The target is a porin family protein from Aquimarina.

Target sequence: MRTQTHKQKKYVTATLLLIFLINGSIYAQGARFAIKGGINFSNQKGDIESFNSLGFIDDTETSIGWQLGLLLETPIENSQFSLQPSLLLIKKGYQYKRNNSIFDFEIKSNPLYIHAPIPVIYNFNIGRIPLFAGVGPYLSYGIGGKVDSTGDVIDVDFTTDDTISWGNDINEDWYRPFDWGLIFTTGVKLDRSFQVDIAYEIGAANILPDGDDNNYIRNRSFTLNFAYFFK

Starting minibinder sequence: MEDRVVEFIEDNPFDPKNWREWLADVAEYLEEVRDEDDDEESEELVEDLAPELLRRVKDGGGGGKALVYLVAVLVDVLDDDD

Structure prediction before any mutation:
């Protein structure tokens, strides 16, 4: 029983050690800091074979969110690669609407995460324009957010306004707090001080409380970001 | 019609602490009713039962999550997606 927990902690420990080793290189190579912010277009995708989850998860629409935080960039010595981790507050989620003669229902779910994407980027030029493309993991931990719904379903009116409860109890909790996945990013660097990028984030964690291989929800996000580098 | 609604509600009282199990029973029953031979009678039964289920969750302390999940079941059962 405790042996399986040790394997999970081993992976977390290895990830944290890698971040620490990379950060140590930062001081040796003249790192740059930036403020990063932007908007995102997020959804949640799932596969549901039981009554344990939201049946309309296949029909959800993107929700517009935001992110804001800090970005660190350090060149990897003797290469065109850089490490560009960020630490962000990000609002993700989805929305769903069903409007017909029987249903007048709308829901918005907007979890708020502490979010750490860690891409390795390859820097190149097209002409005089500095560009980059990269890939890496992301880690997130849910800290807040809301789920709001309104409905008039078969003449029964309701409005709900839930603060998201995080955990693994499907009766009480909206989402499991830990999320991880992959980020793919590309962008441009302008005037040595600015960065504009887009990113696609593919969640790998099942954020459905008490979920399994047949009942899962994963985050998907497309982000548009701007960064300003301090000198 | 009222007899079947009252019978189901009395046999399956809402339990806010274990609403997931309650909802699974509701979904199964609604599917069985929808598959009955008399489509008009079956639709009328579901249309009579659904608001009562919604009221039981709304008034029974299930919270917003239980209500949203019940709506998801009702969408699946009642609404032929266009």
């Amino acid at each position: 029983m405790r042996t399986q927990t040790h394997k999970q902690k081993k992976y977390v420990t290895a990830t944290l050690l890698l971040i620490f080793l990379i950060n140590g290189s930062i001081y040796a190579q003249g790192a740059r800091f930036a403020i990063k912010g932007g908007i995102n277009f997020s959804n949640q995708k799932g596969d549901i074979e039981s009554f344990n989850s939201l049946g309309f998860i296949d029909d959800t629409e993107t929700s517009i969110g935001w992110q804001l935080g800090l970005l660190l960039e350090t060149p990897i010595e003797n290469s065109q690669f850089s490490l560009q981790p960020s630490l962000l507050l990000i609002k993700k989620g989805y929305q769903y609407k069903r409007n017909n003669s029987i249903f007048d229902f709308e829901i918005k779910s907007n979890p708020l995460y502490i979010h750490a994407p860690i891409p390795v980027i390859y820097n190149f030029n097209i002409g005089r324009i500095p560009l980059f493309a990269g890939v890496g993991p992301y880690l997130s931990y849910g800290i807040g957010g809301k789920v709001d719904s309104t409905g008039d379903v078969i003449d029964v009116d309701f409005t709900t306004d839930d603060t998201i409860s995080w955990g693994n109890d499907i009766n009480e909790d909206w989402y499991r707090p830990f999320d991880w996945g992959l980020i793919f990013t590309t962008g441009v660097k302008l005037d040595r001080s600015f960065q504009v990028d887009i990113a696609y984030e593919i969640g790998a964690a099942n954020i459905l409380p008490d979920g399994d291989d047949n009942n899962y929800i994963r985050n998907r996000s497309f982000t548009l970001n701007f960064a300003y580098f301090f000198k | 019609m009222e007899d079947r609604v009252v019978e189901f509600i009395e046999d399956n009282p809402f339990d806010p602490k274990n609403w997931r199990e309650w909802l699974a029973d509701v979904a199964e029953y609604l599917e069985e009713v929808r598959d009955e031979d008399d489509d008009e009678e079956s639709e009328e039964l579901v249309e009579d039962l659904a608001p009562e289920l919604l009221r039981r969750v709304k008034d029974g302390g299930g919270g917003g999550k239980a209500l949203v999940y019940l709506v998801a079941v009702l969408v699946d059962v009642l609404d032929d997606d266009d």

All structures here were modelled, and every effect on binding was predicted from those models rather than measured.

## Step 1: W19Y, L67Y and V71Y

With W19Y in helix 2 and L67Y and V71Y in helix 4, the design ranked lower than the start, which remained the incumbent. Y19 and Y67 reproduced the old contacts with target N171 and F158. Y71 reached beyond valine's partners, F105 and F158, to hydrogen-bond with the target backbone at V153 and V156. However, binder R55 and K58 lost target V156 and D157, so the larger ring may have displaced helix 3.

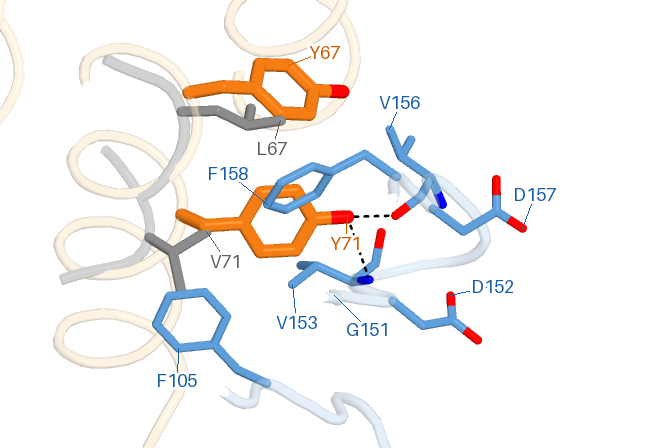
V71Y and L67Y near target F105, V153 and F158, with old side chains gray, new ones orange and target residues blue. Throughout, dashed lines are the polar contacts of just the one model drawn; the text goes by what most predictions agree on, which may be fewer bonds.

## Step 2: N18Q, A50R and V68S

N18Q in a loop, A50R in helix 3 and V68S in helix 4 brought a large predicted loss. The complex could not be modelled reliably, leaving only the old contacts as evidence. N18 and A50 had merely grazed the target, whereas V68 had rested against its I107 and W174. A polar serine in that hydrophobic spot is a plausible cause, although it was not tested alone.

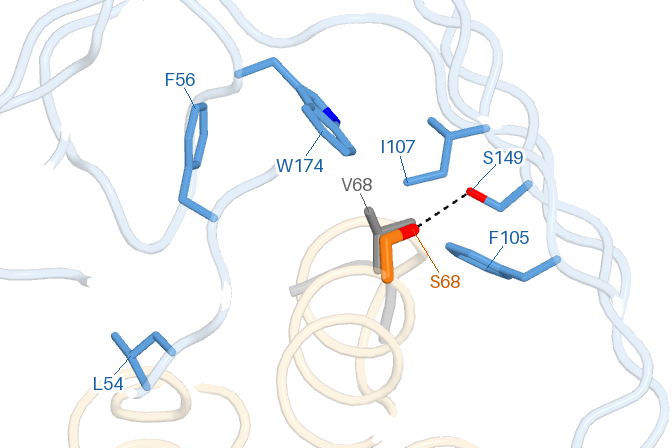
V68S with target F105, I107 and W174.

## Step 3: K65H and Y69T

The helix 4 pair K65H and Y69T was predicted to diminish binding. K65 had hydrogen-bonded to target D162, I170 and D173, but histidine kept only the packing against W174. Threonine gave up Y69's contact with target N52, S53 and L54. Both replacements were probably too short to reach their predecessors' partners.

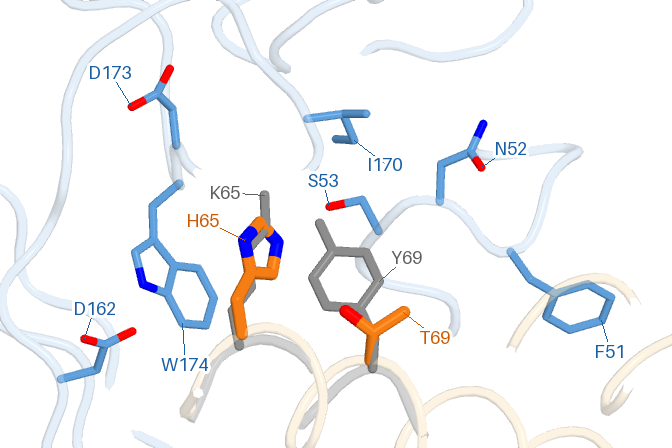
K65H and Y69T beside target N52, I170, D173 and W174.

## Step 4: A72W

A72W, in helix 4, gave a predicted gain and became the incumbent. Alanine had touched target L54 and F56; tryptophan kept both and extended to Y94, Y96 and I107. Nearby, binder Y69 traded target S53 and L54 for I48. The indole apparently filled an aromatic, hydrophobic hollow that a methyl group had left largely empty.

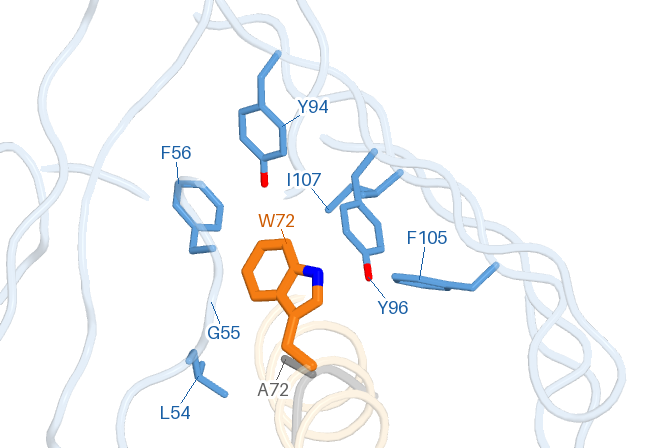
A72W among target L54, F56, Y94, Y96 and I107.

## Step 5: P51A and G64P

P51A in helix 3 and G64P in helix 4 left the ranking essentially unchanged, and the incumbent stayed. Alanine met target I154 as proline had. P64 exchanged glycine's backbone hydrogen bond to target D162 for packing against T160 and D162, perhaps an even trade.

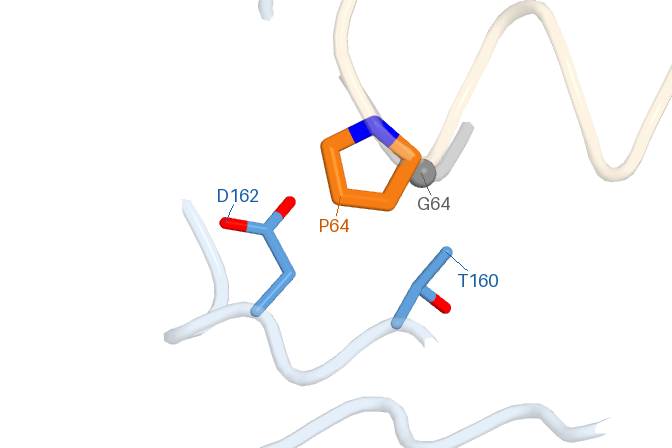
G64P next to target T160 and D162.

## Step 6: G64R and Y69V

Combining G64R and Y69V in helix 4 made a far poorer predicted binder. Arginine found a hydrogen bond to the backbone of target D161, but valine abandoned Y69's partners, I48 and F51, for G55. In helix 2, binder W19 and R20 also lost backbone hydrogen bonds to target N171. As in step 3, shortening Y69 may have been costly, though neither step isolated it.

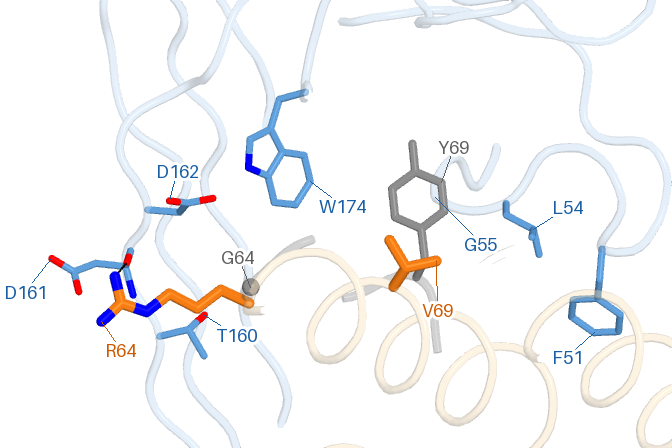
Y69V and G64R with target F51, G55, D161 and D162.

## Step 7: L74I and L78Y

Toward the end of helix 4, L74I with L78Y was predicted to be harmful. Both leucines had leaned on target F103. Tyrosine kept that contact and added I102, but isoleucine scarcely reached F103, and binder D79 lost its hydrogen bond to target N100. The altered shapes may have unsettled this end of the helix.

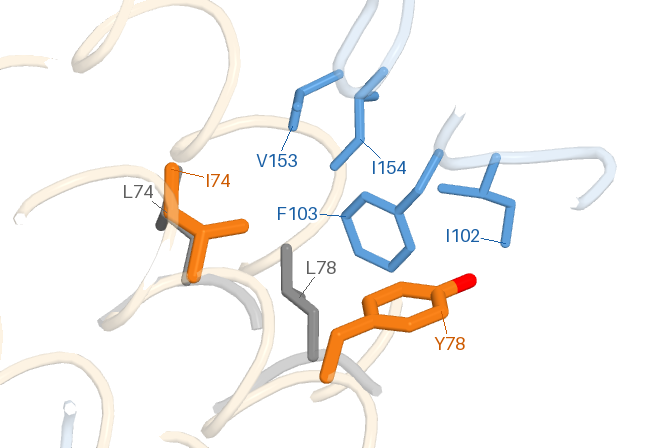
L78Y and L74I near target I102 and F103.

## Step 8: R20H

R20H, in helix 2, was predicted to be harmless, but was not kept. Histidine preserved the packing against target F51 and I170 and the backbone hydrogen bond to N171. Only arginine's hydrogen bond to target S50 disappeared, suggesting that it contributed little.

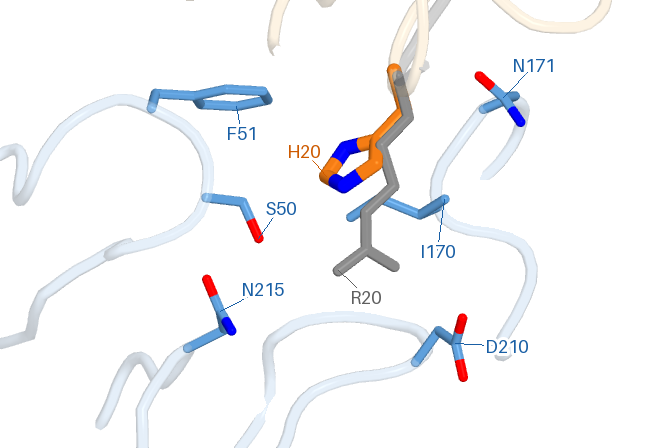
R20H beside target S50, F51, I170 and N171.

## Step 9: V75I and D81N

V75I in helix 4 and D81N in the tail ranked level with the incumbent and were set aside. Isoleucine added target Y96 to valine's contacts with R98 and F103, while position 81 stayed disengaged. There seemed to be room for the extra carbon, but little reward.

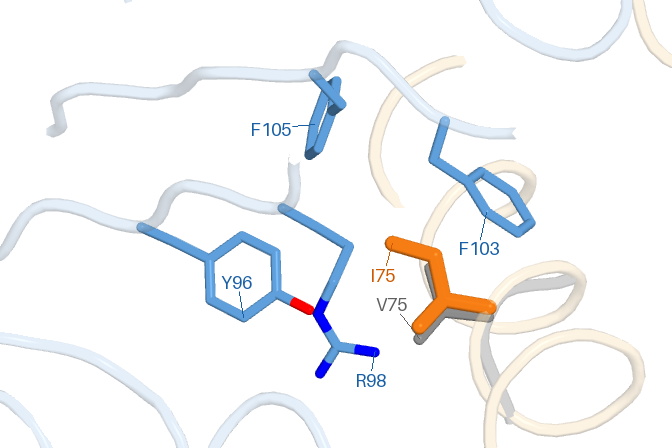
V75I with target Y96, R98 and F103.

## Step 10: E31I and V73E

The design ranked far lower with E31I in helix 2 and V73E in helix 4. No dependable binding mode emerged. E31 had only brushed target N52, while V73 had lain against L54. Burying a carboxylate beside that leucine would be expensive, which makes V73E the likelier cause, though an unproven one.

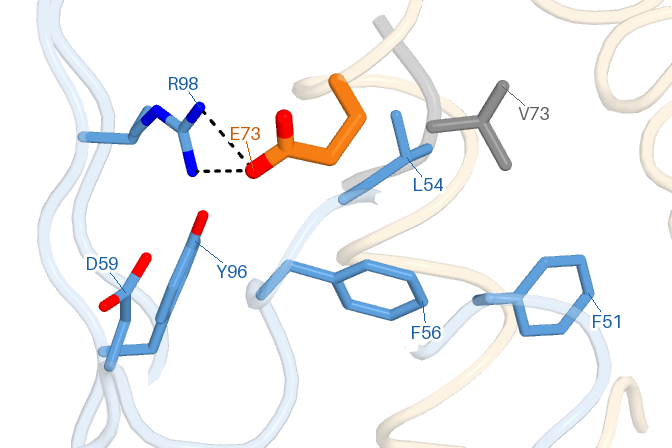
V73E near target F51, L54, F56 and D59.

## Step 11: A27R, E31D and L78A

A27R and E31D in helix 2, with L78A in helix 4, produced no clear predicted change, so the incumbent stood. R27 hydrogen-bonded to the backbone of target N52 but lost alanine's contact with F51. D31 made no lasting contact, and A78 still reached target F103. New contacts from binder E43 and E47 to target I102 may have offset the losses.

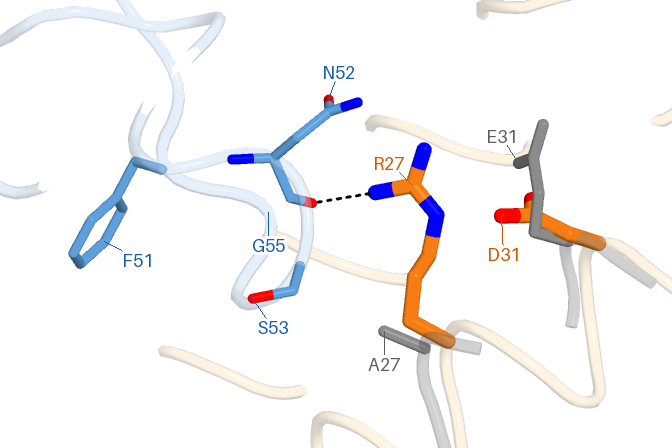
A27R and E31D beside target F51 and N52.

## Step 12: A24E, G64P and L67T

A24E in helix 2, with G64P and L67T in helix 4, was predicted to boost binding, and all three joined A72W in the incumbent. E24 kept target F51 and added S50, while T67 kept F158 and added T160. P64 again swapped its hydrogen bond for packing against target T160 and D162. Elsewhere, binder R20 gained a salt bridge to target D210, and binder E47 met I102 and I154. Since G64P had appeared in a neutral pair in step 5, the gain may have needed the other mutations, but their shares cannot be separated.

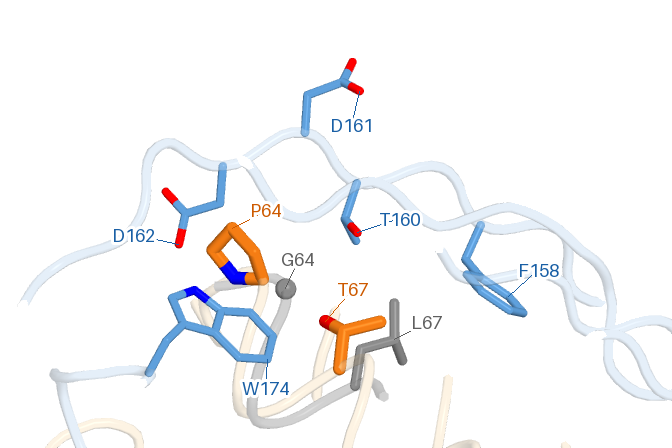
G64P and L67T with target F158, T160 and D162.

## Step 13: L30M and V71A

L30M in helix 2 and V71A in helix 4 yielded a better predicted binder, which took over as the incumbent. Position 30 had no persistent target contact before or after, and alanine retained valine's partners, target F105 and F158. Binder W72 gained a hydrogen bond to target Y96, and binder V73 and L78 reached F51 and I154, respectively. A smaller residue at 71 may have let the helix settle closer, consistent with the predicted loss when tyrosine was there in step 1. An indirect effect of methionine also remains possible.

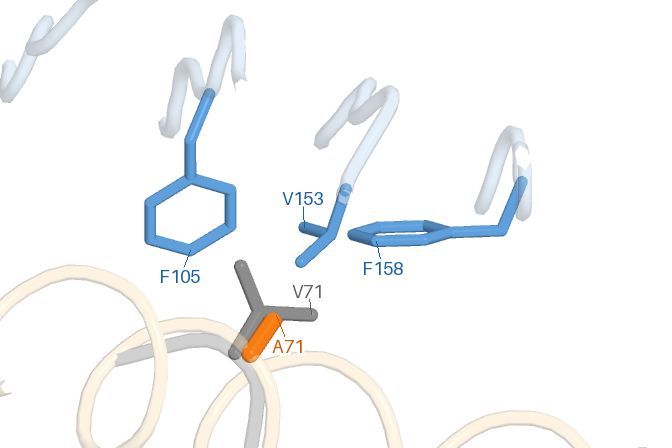
V71A near target F105, V153 and F158.

## Step 14: L23I and D80R

A predicted loss followed L23I in helix 2 and D80R in the tail. Isoleucine still touched target F51, and position 80 remained unengaged, so the direct contacts explain little. Binder A27 and V73 both lost F51, however, hinting that the β-branched side chain disturbed the packing around that ring.

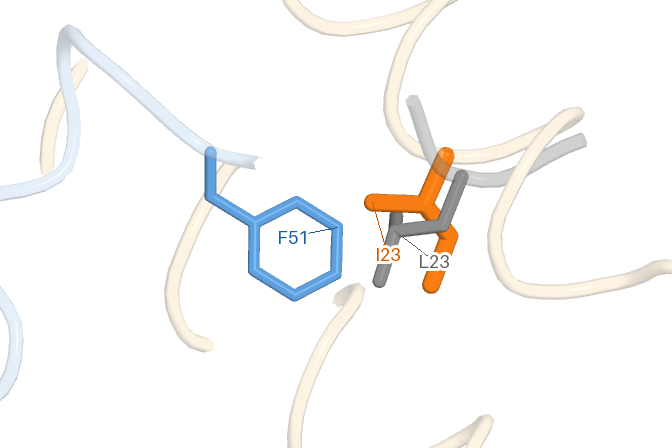
L23I beside target F51.

## Step 15: R20H and D76E

Pairing R20H in helix 2 with D76E in helix 4 was predicted to be neutral, and neither was adopted. Histidine matched arginine's contacts. Whereas D76 had hardly reached the target, glutamate touched its F56, hydrogen-bonded to Y96 and formed a salt bridge with R98. It also approached the like charge of target D59, and binder Y69 and W72 lost L54, which may have cancelled the benefit.

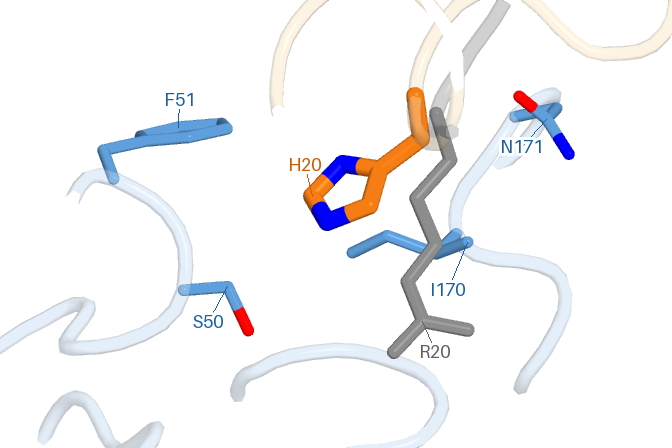
R20H with target F51, I170 and N171.

## Step 16: N18D

The loop mutation N18D ranked about even with the incumbent and was not retained. Asparagine had hydrogen-bonded to target N171, which aspartate only skimmed. That bond seemed dispensable, perhaps because binder W19 and R20 also held N171.

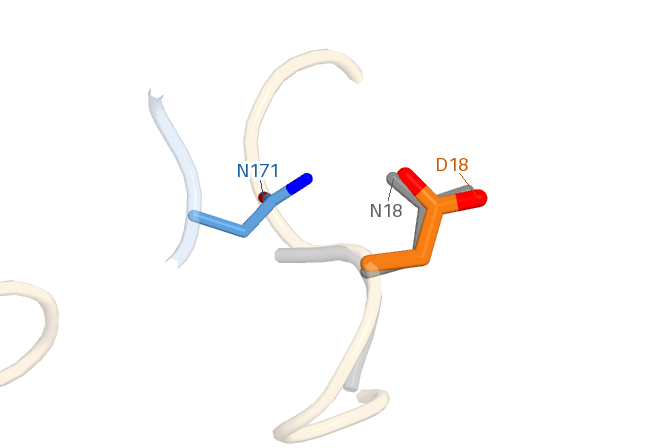
N18D next to target N171.

## The resulting design

The best design came from step 13 and carried A24E, L30M, G64P, L67T, V71A and A72W. It ranked far higher than the start, with a confidently predicted interface.

Final sequence: MEDRVVEFIEDNPFDPKNWREWLEDVAEYMEEVRDEDDDEESEELVEDLAPELLRRVKDGGGGPKATVYLAWVLVDVLDDDD

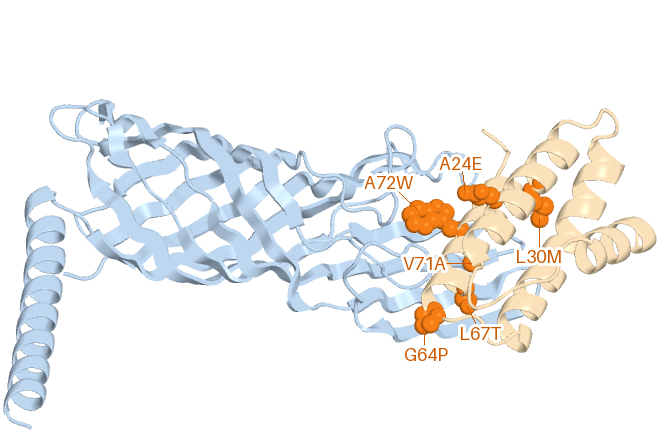
The whole final complex, with the target pale blue, the binder pale orange and side chains that differ from the start as orange spheres.

## What this target wants

The predictions favor a binder that lays helix 4 against the target's hydrophobic strands and adjoining loops. The clearest preference is tryptophan at binder position 72, among target L54, F56, Y94, Y96 and I107. Combined mutations also point to a small residue at 71 against target F105 and F158, a hydrophobic one at 68 against I107 and W174, tyrosine at 69, and a long hydrogen-bond donor such as lysine at 65. Binder E24, P64 and T67 were favored as a set.

Around this core, the models place binder W19, R20, L23 and A27 on target F51, with backbone hydrogen bonds from 19 and 20 to N171. Helix 3 covers target V153, I154 and V156, and binder V75 and L78 cover F103. Histidine at 20, aspartate at 18, isoleucine at 75 and alanine at 78 appeared tolerable.

The predictions argue against a small polar residue at 68, charge at 73, a short side chain at 65 or 69, and a bulky ring at 71, and more tentatively against isoleucine at 23 or 74. Each of these warnings rests on mutations made in combination. Extra hydrogen bonds or salt bridges did not reliably raise the ranking, so preserving the close hydrophobic fit looks like the better priority.